Side-chain substitutions in a minibinder against a nitroreductase domain

The site on this nitroreductase domain-containing protein from Gammaproteobacteria posed a mixed chemical problem. Its loops, rich in proline and small residues, offered shallow nonpolar surfaces and exposed backbone, with charged side chains scattered nearby.

Target sequence: MLDPVPRALPARYQPFVWPPGVRLRLAPRNETLELDLVALLEQRQTRRDFKKPVEDAKLGEFFWLACRNRSSHPSPFGPDQESRVHPSAGAMHPIHVFVSRDAGPWMRYDPVEHALIELPGSTDSATAGRNAANRIFNLNQGVLLGLVAEPGKTAAKYENHETLVWRDAGVLLGYMSLVAEALRLDFCPLGITGQTHLTDYLPEASQLQAAGLAALGEA

Starting binder, 93 residues: SEELKKILNKLSEEELMKLIEEMLDKLAEMAENGADKNDIVKLYLIMFEAVEVLYEKEPSEEDEEKVYDAILEAFDIFEEVFDLDVYVAHPRR

The binder met the target through its third and fourth helices and its C-terminal tail. All structures and effects on binding were computed predictions, and none was measured. Residues below belong to the binder unless assigned to the target.

1. Relative to the starting design, Y68E was predicted to bind worse. Tyr68, in the fourth helix, had hydrogen-bonded to the backbone of target Pro6 and rested against target Ala8. Glutamate kept only the latter contact, plausibly because it is shorter and a poor donor for a backbone carbonyl.

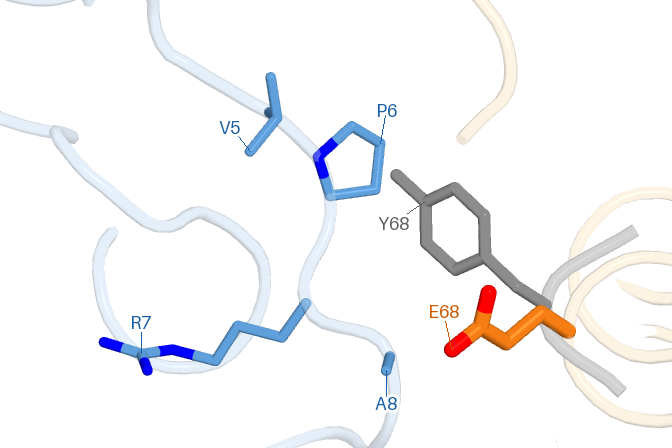
Y68E near target Pro6 and Ala8, with the old side chain gray, the new one orange and target residues blue. Each close-up shows one of several predicted models, with close polar atoms joined by dashes; the text goes by what most predictions agree on, which may be fewer bonds.

2. The predicted effect of Y44F was to weaken binding greatly. Both rings lay against target Pro76 from the third helix, so the contacts did not explain why removing a hydroxyl cost so much.

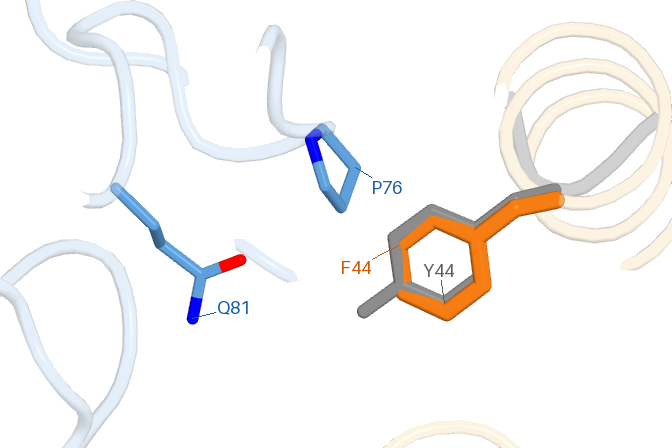
Y44F with target Pro76 and Gln81.

3. The model estimated that L45G+E52L+E79I+L84F sharply diminished binding. No reliable complex emerged. Leu45 had covered target Ser75 and Pro76, and Leu84 target Gln81 and Ala91, while Glu52 and Glu79 had paired with target Arg12 and Lys157. Losing both charges and a helical leucine may have been too much at once.

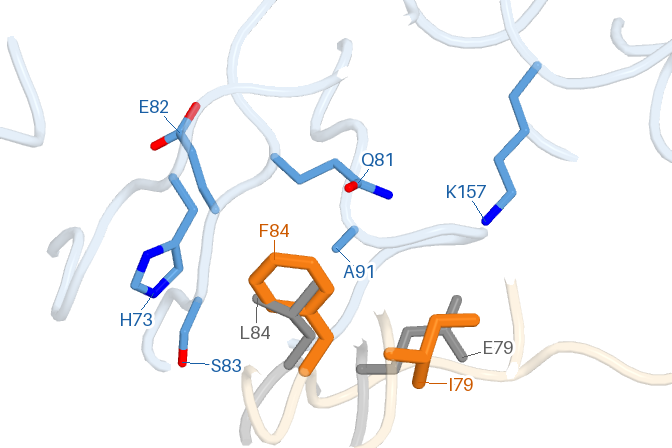
L84F and E79I with target Gln81, Ala91 and Lys157.

4. Predicted affinity after L84V was reduced. Leucine at this tail position had touched both target Gln81 and Ala91, whereas valine reached only Ala91, suggesting that the extra length mattered.

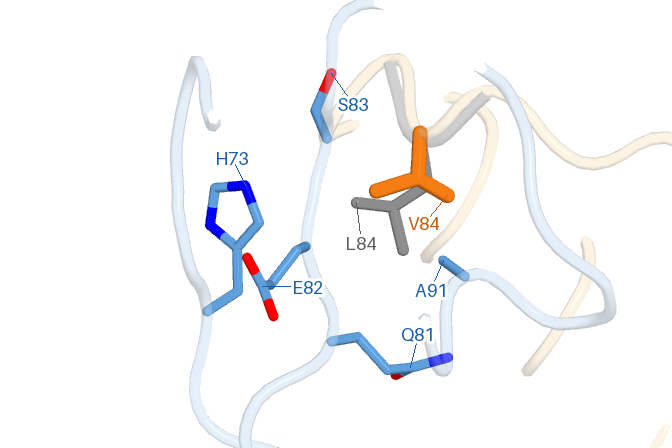
L84V with target Gln81 and Ala91.

5. After Y55W+Y68G+V88I+P91F, the computed affinity was lower. Trp55 preserved the third helix's contacts with target Ala8 and Leu9, but Gly68 gave up the hydrogen bond and packing of tyrosine, and Ile88 lost target Ala89. Phe91 only grazed the target. The loss at position 68 echoed trial 1, although it was not isolated here.

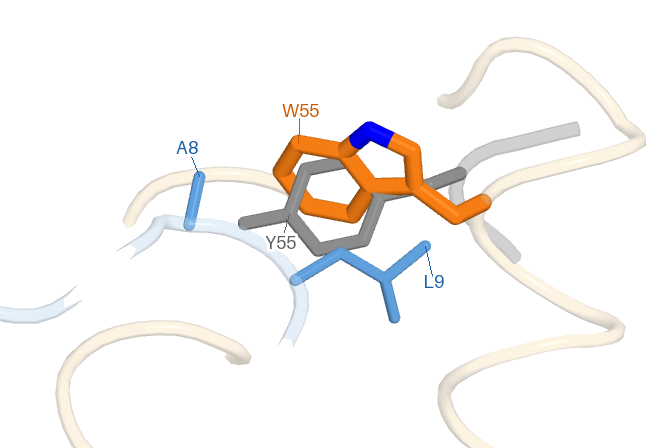
Y55W with target Ala8 and Leu9.

6. The next trial, F48M+Y55L+D85W+P91Q, worsened predicted affinity. Trp85 added hydrogen bonds to target Tyr175 and the backbone of target Val85, and Gln91 met target Val5. However, Met48 lost target Pro10 and Leu55 lost target Ala8. The two broad aromatic rings may have been worth more than the tail's gains.

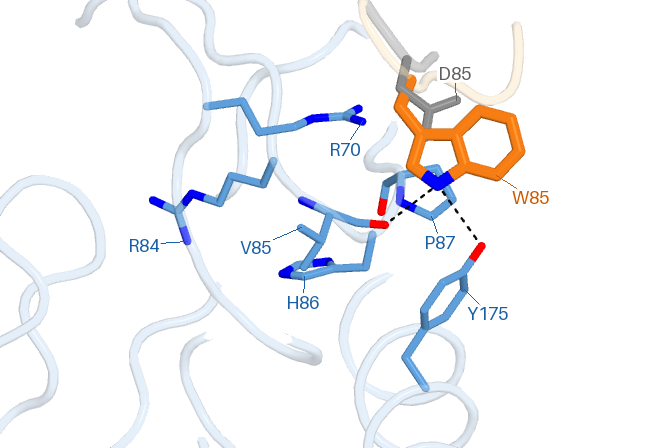
D85W with target Val85, His86, Pro87 and Tyr175.

7. Compared with the best design so far, still the original, F48W+V51R+F82L+P91E probably bound worse, according to the prediction. Trp48 extended to target Phe77, and Arg51 hydrogen-bonded to the backbone of target Arg7 and Ala8. Leu82 retained target His73, but Phe78 lost it, and Glu91 found no stable partner. These mixed changes identified no clear cause.

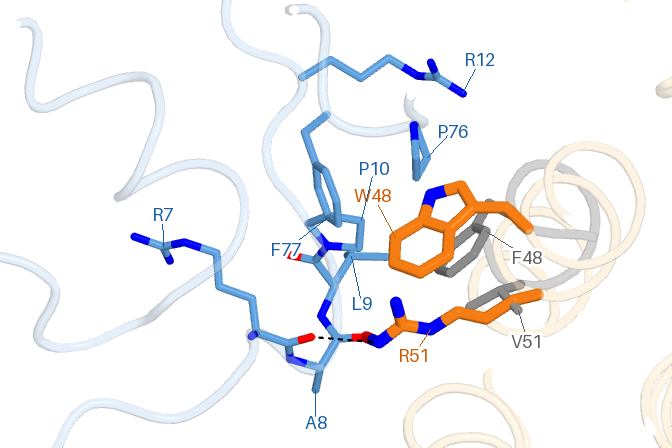
F48W and V51R with target Arg7, Ala8, Pro10, Pro76 and Phe77.

8. The modelled effect of F48M+Y68R+L72W+V86S was weaker binding. Trp72 added target Val5 to its Pro6 contact, and Ser86 traded packing against target Ala91 for a hydrogen bond to the target's Gly90 backbone. Met48 again missed target Pro10, Arg68 disengaged, and Asp85 lost its backbone bond to target Ser88. The new contacts apparently did not compensate.

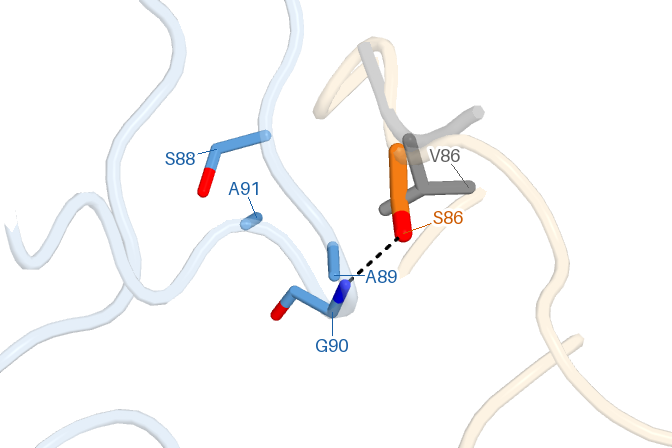
V86S with target Ser88, Gly90 and Ala91.

9. The model estimated that L45I+F48I+V51L+Y55L greatly diminished binding. The binder could not be placed with confidence. This face of the third helix had covered target Ala8, Leu9, Pro10, Ser75 and Pro76. All the replacements were hydrophobic, suggesting that shape mattered as well as nonpolar character.

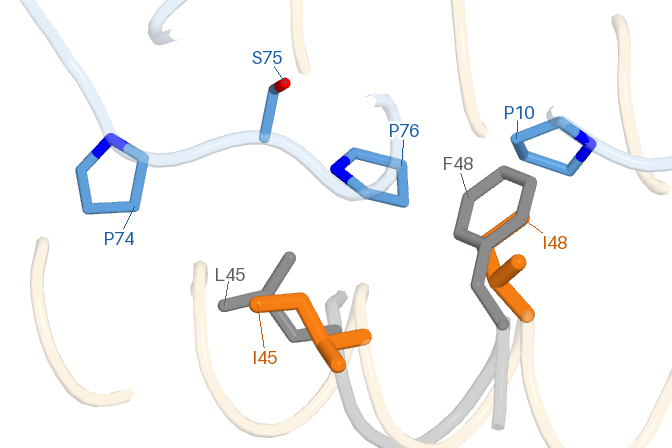
F48I and L45I with target Pro10, Ser75 and Pro76.

10. Predicted affinity after D85E was improved, and the substitution was carried forward. Like aspartate, this tail glutamate lay against target Pro87 and made a backbone-to-backbone hydrogen bond with target Ser88. It kept the charge and added one methylene, but the contacts did not reveal why that helped.

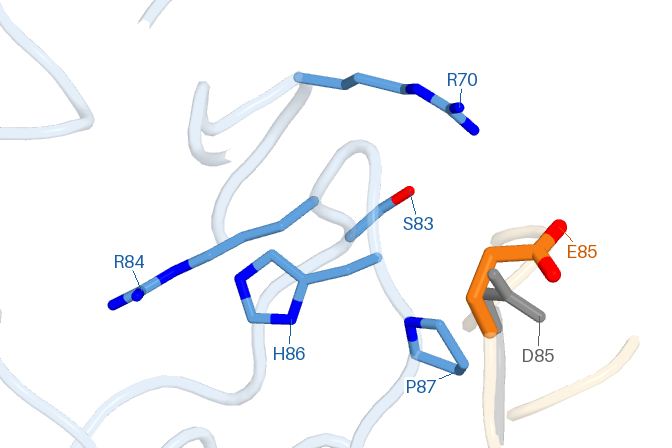
D85E with target Arg70, Arg84 and Pro87.

11. After V86L, the expected affinity was lower than that of the D85E design. Leucine covered target Gly90 and Ala91 as valine had. Tyr55 gained a hydrogen bond to the target's Ala8 backbone, while Pro91 lost target Pro6, so the larger residue may have shifted the tail unfavorably.

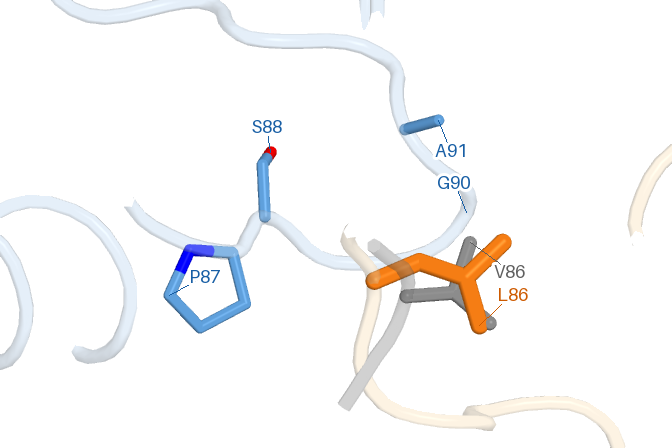
V86L with target Gly90 and Ala91.

12. The combination L45F+Y55W+F82W+L84M markedly worsened predicted affinity. It yielded no dependable binding arrangement. Larger rings had replaced residues facing target Pro76, Leu9 and His73, so crowding was a possible cause. As in trials 3 and 9, Leu45 had changed, though never alone.

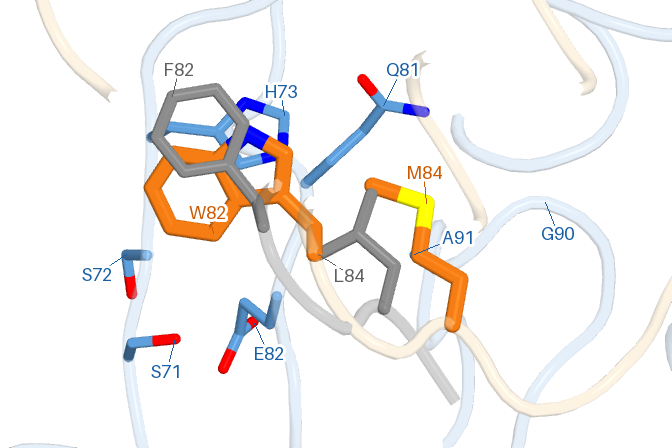
L84M and F82W with target His73, Gln81 and Ala91.

13. Relative to the best design so far, V41A+L45M+L72K+V88A was predicted to bind worse. Met45 kept leucine's contacts and added target Pro74. However, Ala41, Lys72 and Ala88 lost target Pro74, Pro6 and Ala89, respectively. Shrinking or charging these side chains probably left nonpolar surface uncovered.

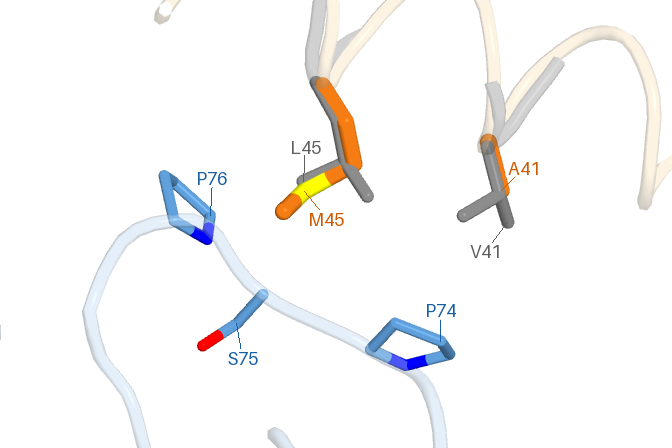
L45M and V41A with target Pro74, Ser75 and Pro76.

14. The predicted effect of V41S+V86L+Y87L+H90T was to strengthen binding, and all four were kept. Leu87 gave up tyrosine's hydrogen bonds to target Asp168 and its contact with target Ala89. It still packed against target Pro87, Ser88, Asp168 and Val171, and gained target Arg167 and a backbone bond to Ser88. Thr90 lay against target Pro4 and Tyr158, replacing histidine's Pro6 contact and Tyr158 hydrogen bond. Ser41 only brushed target Pro74, and Leu86 retained valine's partners. Since V86L alone had been unfavorable, the gain probably came from the other changes or their combination, perhaps through a better-seated tail.

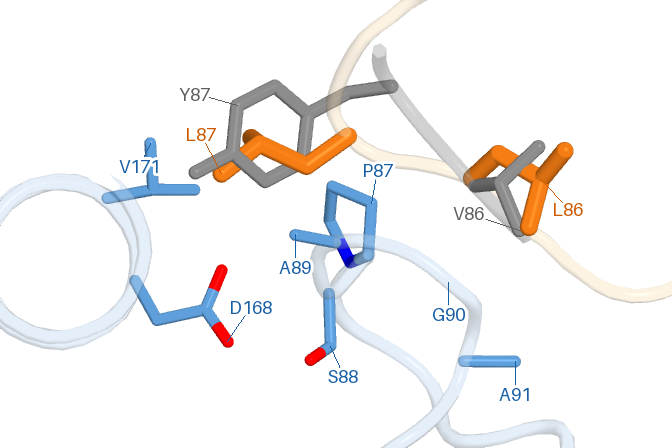
Y87L and V86L with target Ser88, Gly90, Ala91, Asp168 and Val171.

15. The model estimated that F48Y+Y68F+F75D+E79V steeply diminished binding. Tyr48 kept phenylalanine's contacts, but Phe68 could not hydrogen-bond to target Pro6. In the fourth helix, Asp75 took over the salt bridge to target Lys157, which Val79 could not make, at the cost of Phe75's packing against target Phe77 and Lys157. Relocating the charge apparently did not make up for these losses.

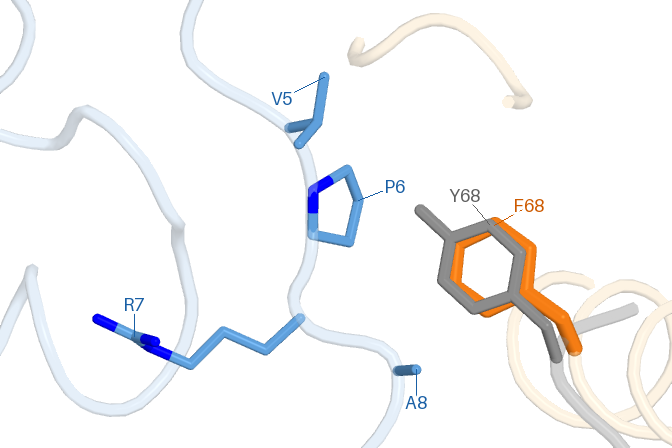
Y68F with target Pro6, Arg7 and Ala8.

16. Predicted affinity after S41V was essentially unchanged, and serine was retained. Valine restored the third helix's original contact at this position with target Pro74, which therefore seemed to contribute little.

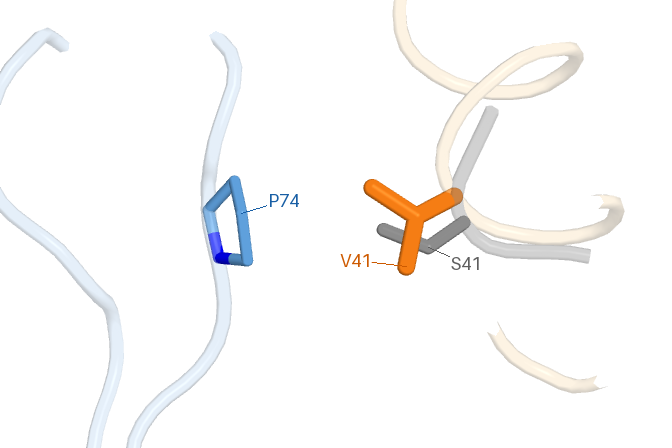
S41V with target Pro74.

17. After V51L+F78H+F82M+A89I, the computed affinity was higher, and the set was adopted. Leu51 settled against target Leu9, which valine had scarcely reached. Met82 maintained contact with target His73, His78 loosened it, and Ile89 had no steady partner. The backbone of Asp83 gained a hydrogen bond to target Ser83. The leucine pairing was a plausible contributor, but no variant isolated it.

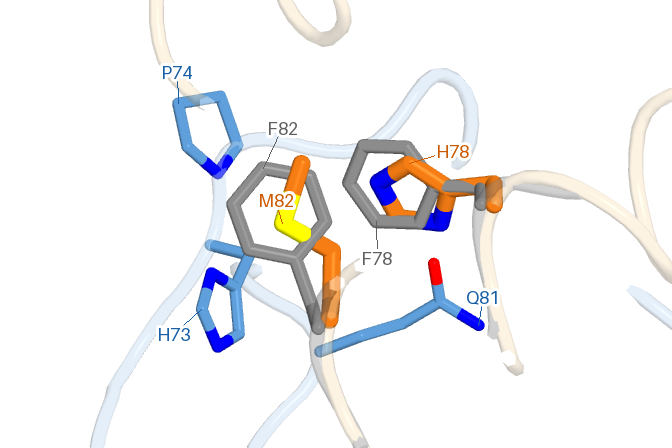
F78H and F82M with target His73, Pro74 and Gln81.

18. The trial L51F+E79Q+L86E+T90N severely worsened predicted affinity. The binder adopted a different pose, with Phe51 on target Pro76 instead of Leu9, and Glu86 on target Pro87 instead of Gly90. Neutral Gln79 replaced the salt bridge with hydrogen bonds to target Gln81 and Lys157, while Asn90 lost target Pro4 and Tyr158. The shift obscured each substitution's role.

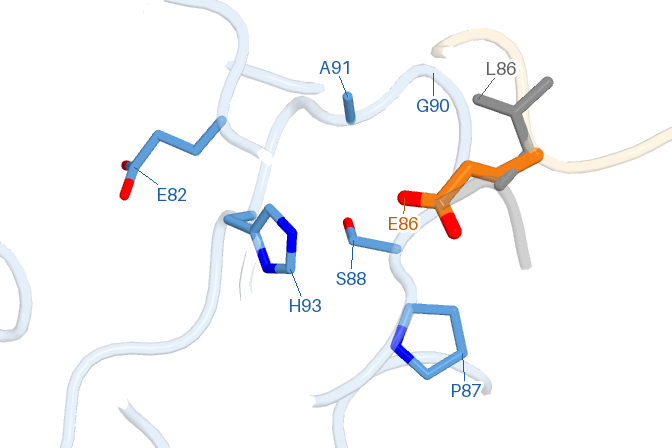
L86E with target Pro87, Gly90 and Ala91.

The best design overall came from trial 17 and carried V41S+V51L+F78H+F82M+D85E+V86L+Y87L+A89I+H90T. It was predicted to bind far better than the starting design, with a confidently modelled interface.

Final sequence: SEELKKILNKLSEEELMKLIEEMLDKLAEMAENGADKNDISKLYLIMFEALEVLYEKEPSEEDEEKVYDAILEAFDIHEEVMDLELLVITPRR

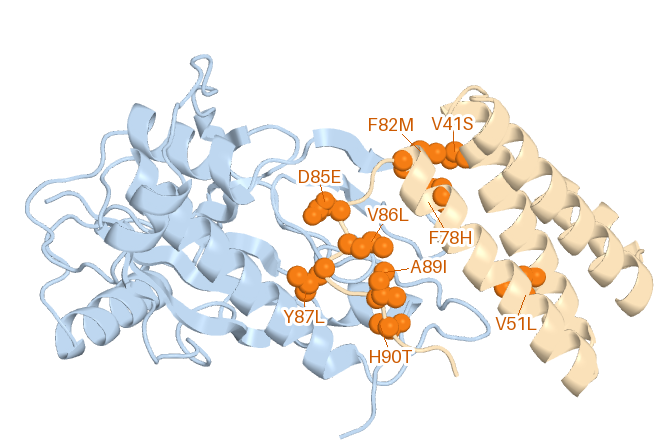
The final complex, with the target pale blue, the binder pale orange and side chains differing from the start as orange spheres.

The predictions favored well-fitted aromatic and aliphatic side chains over the target's proline-rich loops. Single substitutions supported tyrosine at 44 against target Pro76, tyrosine at 68 bonding to the target's Pro6 backbone, leucine at 84 and glutamate at 85. Evidence from combined substitutions was less direct. It favored Leu45, Phe48, Leu51 and Tyr55 along the third helix, Leu72 and Phe75 along the fourth, and acidic residues at 52 and 79 opposite target Arg12 and Lys157. In the tail, it favored Leu87 near target Val171, Thr90 near target Tyr158, and backbone hydrogen bonds to target Ser88. Position 41 accepted serine or valine.

The predictions disfavored removing the Tyr44 hydroxyl, replacing Tyr68 or shortening Leu84, as well as combinations that put charges on nonpolar contact sites or reshaped several core interface residues at once. Extra contacts alone did not reliably improve predicted binding.